Client: The target is a bacterial DUF4258 domain-containing protein: MKPTVDGERIRAAVRQGRLQWHQHALERCLERGISREEIVDVLVKGEIIEVYGQDKPYPSCLMLYVAREVLHVIAALDDDAGICHVITAYRPDLEHFEPGFRKRRK
The starting nanobody is: QVQLVQSGGGLVQAGGSLRLSCAASVRLDNNYELGWYRQAPGKQRELVADIPKHGITLYADSGKGRFTISRDNAKNTVYLQMNRLKPEDTAVYYCHAAHSFSSGLGAWGQGTQVTVSS

Modelled complex:
Amino acid sequence: MKPTVDGERIRAAVRQGRLQWHQHALERCLERGISREEIVDVLVKGEIIEVYGQDKPYPSCLMLYVAREVLHVIAALDDDAGICHVITAYRPDLEHFEPGFRKRRK
Amino acid sequence: QVQLVQSGGGLVQAGGSLRLSCAASVRLDNNYELGWYRQAPGKQRELVADIPKHGITLYADSGKGRFTISRDNAKNTVYLQMNRLKPEDTAVYYCHAAHSFSSGLGAWGQGTQVTVSS
């Protein structure tokens, strides 16, 4: 069964320069000291760890990338237009996630 | 149109606790980003805590470890629990809700004064 959000389509959107930065995401980058380049690394090199197929108007996902720091990015995919929307980014913590930052604590 | 009505707040001694409430006129699902901001006299409005779309609870350094943002979906209400309050926490507090794809408009609550005396 085909997933509603596909990592290869996210990467394709980024390669084609079809990346849309929402104002809220830009504000959070500034406040949290997360660069746009770090977010792009998550989109290109990262792993989808949760999928929100019922999100409107576009399905979205939570992506993880581990470099010097661990980052989570929430992205939405307008698959028809081939546009990846950056919704927000943050550094996960062990209060909310198990070690490895892929599985939420209960 | 989303309307946010705040309650709670007031005067409290340093070291005390308060819980702020923010009730929404519509259902707030996981597609909304929710936040609490504050503005002290002569300062810019600053983020205190938020819950990104599908995210976790996140906190500015000023309140980390003392403040807790939460939501009650059954009541369409967002809360800010503030513990071990300091005089520096004195400000007008505002709740905010926004949908990522709604024409750039979020909704703001009316504001509530929190005053922490020494």

Where does it sit?

Consultant: Across a helical stretch bearing target His24, Arg28 and Arg32, strands bearing Ile87 and Tyr90, and loops including Asp55 to Tyr58. Numbering is sequential along each chain. All structures and effects here are a model's predictions, and real binding may differ.

Client: What does F101Y do? Binder Phe101, in CDR3, lies against target His22, Pro57, Tyr58, Ala76, His85 and Ile87.

Consultant: This variant is predicted to bind better and becomes the incumbent. Tyrosine keeps those contacts except His22, and binder Asn31 gains a hydrogen bond to the target Lys56 backbone. The ring probably preserves the packing, though no hydroxyl contact explains the gain.

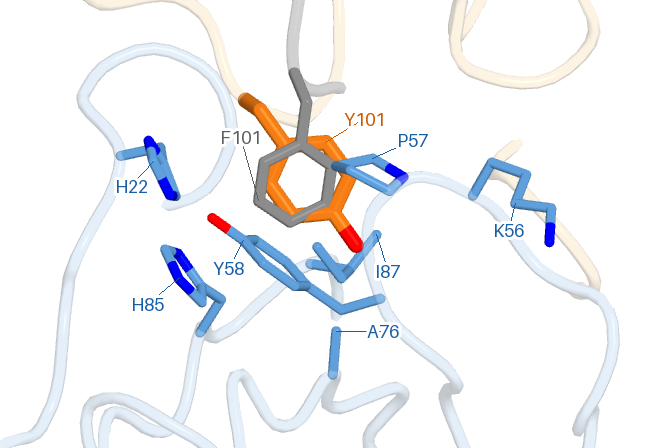
F101Y near target Pro57, Tyr58 and Ile87, with the old side chain gray, the new orange and the target blue. Each close-up shows one of several predicted models, with close polar atoms joined by dashes; some don't hold up in repeat predictions, and the text doesn't count them.

Client: And G55V with L105Q? Binder Gly55, in CDR2, grazes target Ile74, Tyr90 and Arg104, while CDR3's Leu105 rests on target Gln23.

Consultant: The pair is predicted to be strongly deleterious, with no reliable binding pose. Branched valine may strain the loop, or glutamine may give up useful hydrophobic packing; the effects cannot be separated.

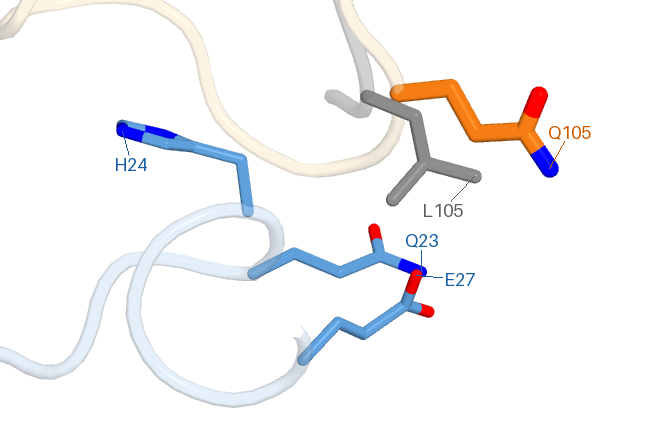
L105Q overlaid on the earlier pose, near target Gln23, His24 and Glu27.

Client: What about Y101E? Binder Tyr101 covers target Pro57, Tyr58, Ala76, His85 and Ile87.

Consultant: It is predicted to bind far worse. Of those neighbors, glutamate keeps only Pro57. A charged side chain seems a poor substitute for a ring on this largely nonpolar patch.

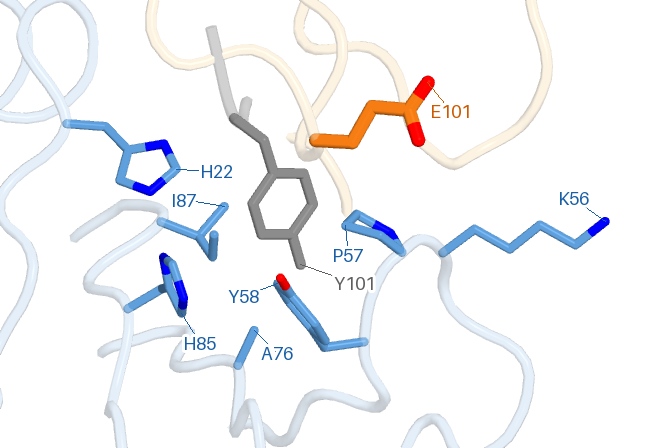
Y101E beside target Pro57, Tyr58, His85 and Ile87.

Client: How about D50Q and H54W, both in CDR2? Binder Asp50 forms salt bridges with target Arg28 and Arg32. Binder His54 touches target Tyr52 and hydrogen-bonds to target Asp55 and, through backbone, Arg104.

Consultant: Predicted binding is much worse, and no convincing complex emerges. Glutamine removes the charge facing the arginines, and tryptophan may be too large for the histidine's place. Either could be responsible.

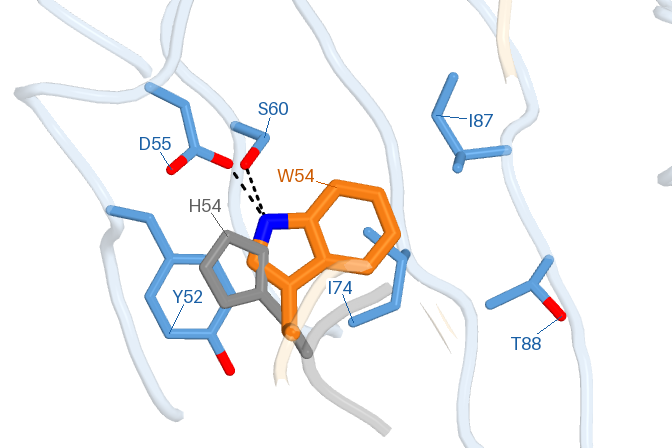
H54W near target Tyr52, Asp55 and Ile74.

Client: And P52Y? Binder Pro52, in CDR2, sits against target Thr88.

Consultant: This mutation is predicted to be highly deleterious, leaving the pose uncertain. A bulky aromatic ring probably does not fit here.

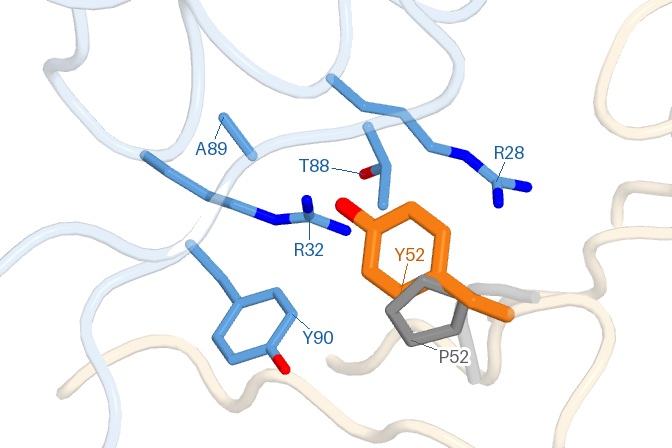
P52Y superimposed on the earlier pose, near target Arg32, Thr88 and Tyr90.

Client: What of K53Q with G55D? Binder Lys53, in CDR2, forms a salt bridge with target Asp55 and leans on Ile87. Binder Gly55 has only glancing contacts.

Consultant: Together they are predicted to bind far worse, without a dependable pose. Losing the lysine's charge pairing is a plausible cause, though this variant does not isolate it.

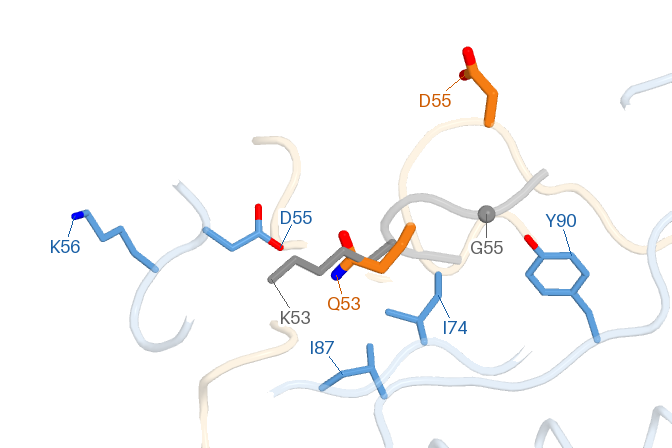
K53Q and G55D overlaid on the earlier pose, near target Asp55, Ile74 and Tyr90.

Client: What happens with Y101Q, replacing the binder ring that spans target Pro57, Tyr58, Ala76, His85 and Ile87?

Consultant: It is predicted to bind much worse. Glutamine hydrogen-bonds to the target Tyr58 backbone but loses Ala76 and His85, and binder Lys53 and Ser100 leave target Ile87. Even without a charge, a flexible polar chain apparently cannot replace the ring.

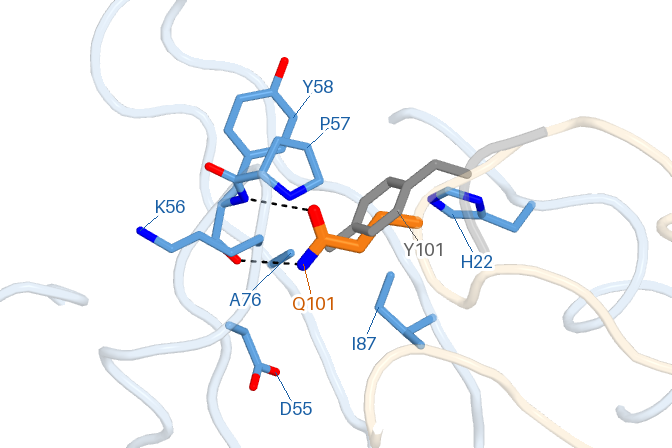
Y101Q near target Pro57, Tyr58 and Ile87.

Client: And A98P? Binder Ala98, at the base of CDR3, touches target His24.

Consultant: Proline is predicted to be strongly deleterious. It still touches His24, but binder Pro52 loses target Thr88, Lys53 loses Ile87, and framework Leu47 loses Glu31. Its constrained backbone may shift how the nanobody sits.

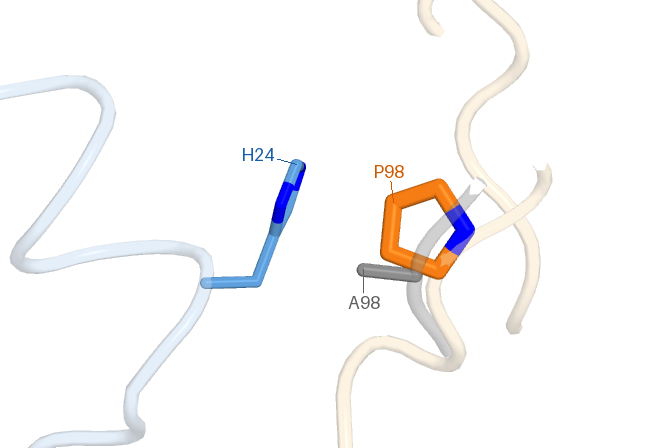
A98P beside target His24.

Client: What about P52L with G104A? Binder Pro52 contacts target Thr88, and CDR3's Gly104 brushes target Gln23 and His24.

Consultant: This variant is predicted to bind better and takes over as incumbent, retaining F101Y. Leu52 packs against target Tyr90, while Ala104 only skims Gln23. Binder Asn30 and Glu33 gain hydrogen bonds to target Asp55 and His24 respectively, although binder Asp50 loses its bridge to Arg28. Leucine may reach Tyr90 without tyrosine's bulk, but neither mutation can take sole credit.

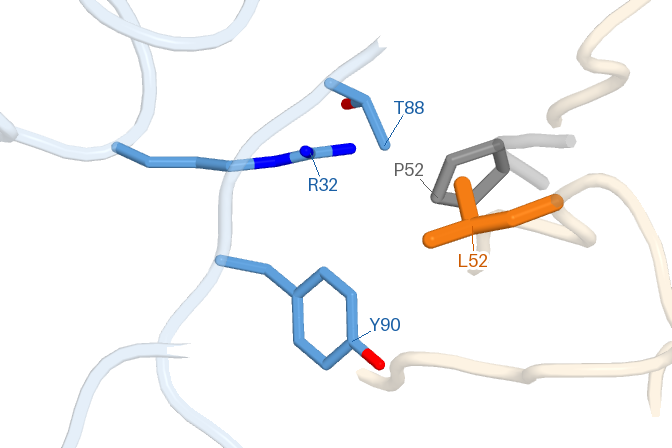
P52L near target Arg32, Thr88 and Tyr90.

Client: And K53I with T57L, in CDR2? Binder Lys53 pairs with target Asp55 and now touches Ile74. Binder Thr57 hydrogen-bonds to target His96.

Consultant: The combination is predicted to bind far worse, with no credible pose. Hydrophobic side chains can supply neither polar interaction. Both variants lacking Lys53 fare badly, suggesting it matters, though each carries another mutation.

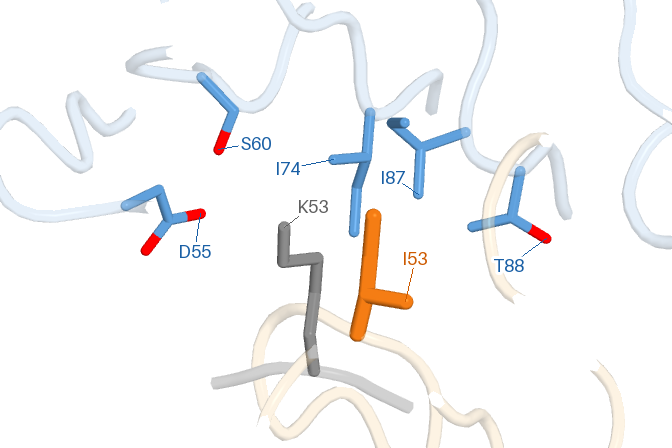
K53I placed on the earlier pose, near target Asp55, Ile74 and Ile87.

Client: What does G106E do? Binder Gly106, in CDR3, has no lasting target contact.

Consultant: It is predicted to be neutral, so the incumbent stays. The glutamate lies near target Glu27, a like charge, while binder Tyr59 and Ser103 gain contact with target His96 and Gln23 respectively. These effects may offset each other.

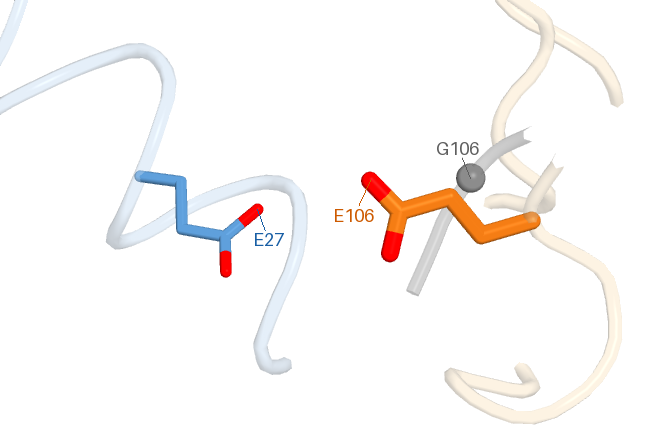
G106E near target Glu27.

Client: How about E33R with S102A? Binder Glu33, in CDR1, hydrogen-bonds to target His24 and touches Thr88. CDR3's Ser102 lightly meets target Gln23.

Consultant: This pair is predicted to bind worse. Arg33 hydrogen-bonds to Thr88 but brings positive charge close to target Arg28 and Arg32, and Ala102 has no steady contact. Repulsion is a likely reason, though the alanine may contribute.

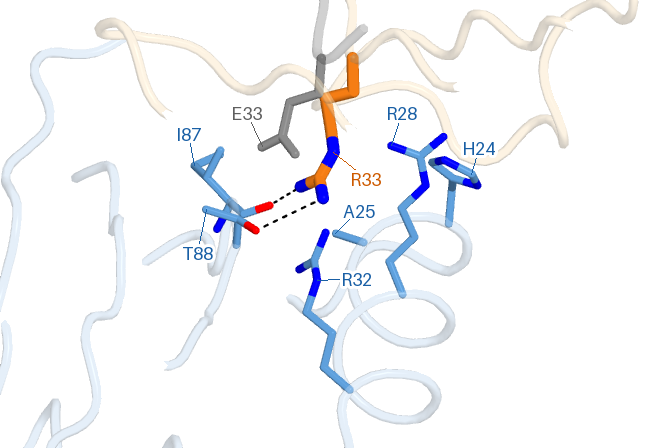
E33R near target His24, Arg28, Arg32 and Thr88.

Client: And S103P? Binder Ser103, in CDR3, only grazes target Gln23.

Consultant: Predicted binding is about the same, and the mutation is not kept. Proline packs against Gln23 with no other contacts changing, so this peripheral position seems to tolerate a rigid residue.

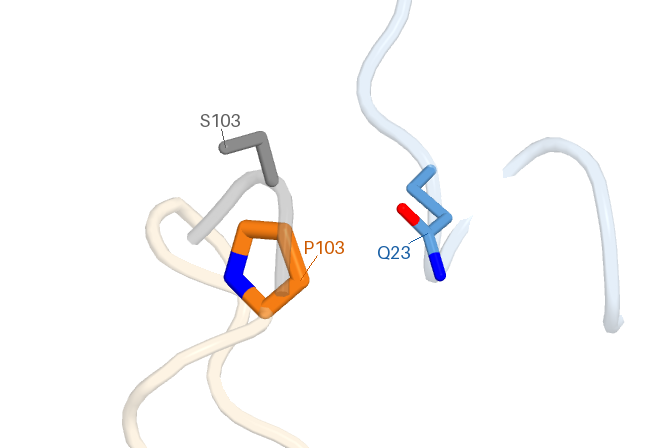
S103P beside target Gln23.

Client: What of S100M with L105V, both in CDR3? Binder Ser100 rests on target Ile87, and Leu105 on Gln23.

Consultant: They are predicted to be severely deleterious together. Met100 touches target His24 as well as Ile87, but Val105 loses steady contact, and binder Asn30 loses its bond to target Asp55. Methionine may crowd the interface, or valine may be too short.

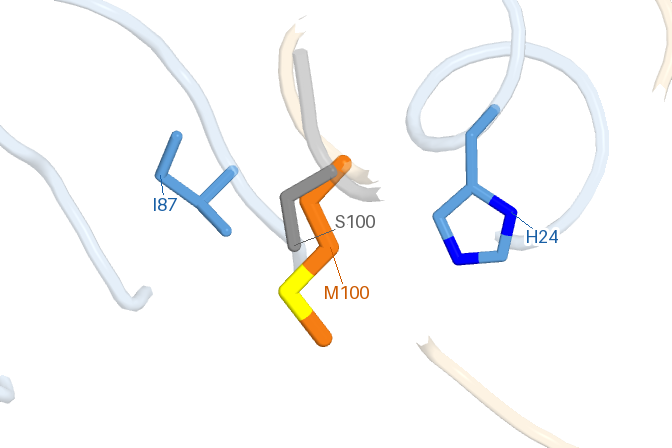
S100M near target His24 and Ile87.

Client: And N30T with Y101H? Binder Asn30, in CDR1, hydrogen-bonds to target Asp55. Binder Tyr101 now contacts target His22, Pro57, Tyr58, His85 and Ile87.

Consultant: The variant is predicted to bind worse. Thr30 loses the hydrogen bond, and His101 keeps only Pro57 and Ile87. A smaller, more polar ring probably covers the patch less well, but both losses could matter.

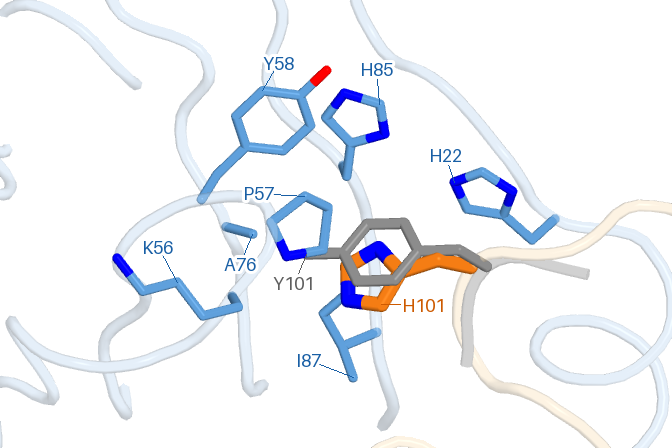
Y101H near target Pro57, Tyr58, His85 and Ile87.

Client: What about G55D with G106E? Binder Gly55 now skims target His96 and Arg104, and Gly106 has no regular partner.

Consultant: The pair is predicted to be beneficial and becomes the incumbent. Binder Asp55 still only skims those residues, Glu106 lies near target Glu27, and binder Lys53 regains target Ile87. Since G106E alone is predicted to be neutral, G55D probably drives the gain, at least in this combination. Attraction to target Arg104 is conceivable, but no salt bridge appears. The result also points toward K53Q as the problem in the earlier pairing with G55D.

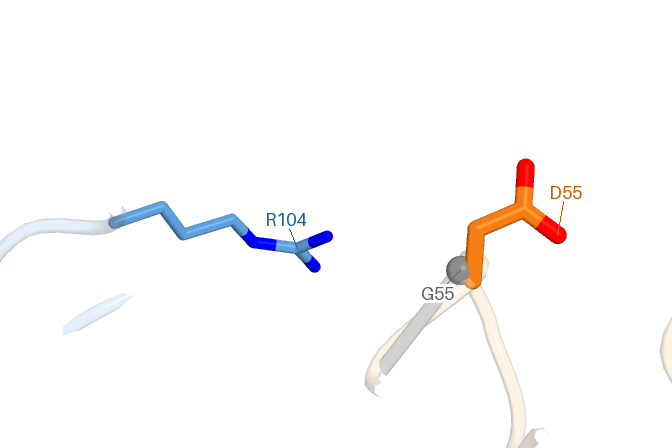
G55D near target Arg104.

Client: Which design is best overall?

Consultant: The one carrying P52L, G55D, F101Y, G104A and G106E. It is predicted to bind far better than the start, with a confidently modelled interface.

Its sequence is: QVQLVQSGGGLVQAGGSLRLSCAASVRLDNNYELGWYRQAPGKQRELVADILKHDITLYADSGKGRFTISRDNAKNTVYLQMNRLKPEDTAVYYCHAAHSYSSALEAWGQGTQVTVSS

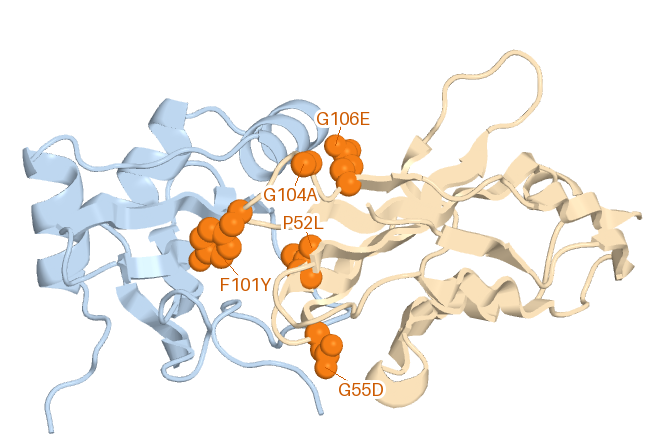
The final complex, with the target pale blue, the binder pale orange and the side chains that differ from the start as orange spheres.

Client: So what does this target want from a binder?

Consultant: The predictions favor a large aromatic at binder position 101, tyrosine above all, against target Pro57, Tyr58, His85 and Ile87. They favor a medium aliphatic residue at binder 52, joining Ile56 and Leu58 around target Tyr90. Target Asp55 is well served by binder Lys53, His54 and Asn30, and the Arg28 and Arg32 region by acids at binder 33 and 50. Aspartate appears to suit binder 55, Thr57 supplies a hydrogen bond to target His96, and binder 103 and 106 look tolerant.

On the binder, the predictions argue against glutamate or glutamine at 101, tyrosine at 52 and proline at 98. More tentatively, because the evidence comes from paired mutations, they disfavor removing the charge at 50 or 53, placing a positive charge at 33, enlarging 54 or 100, and replacing Leu105.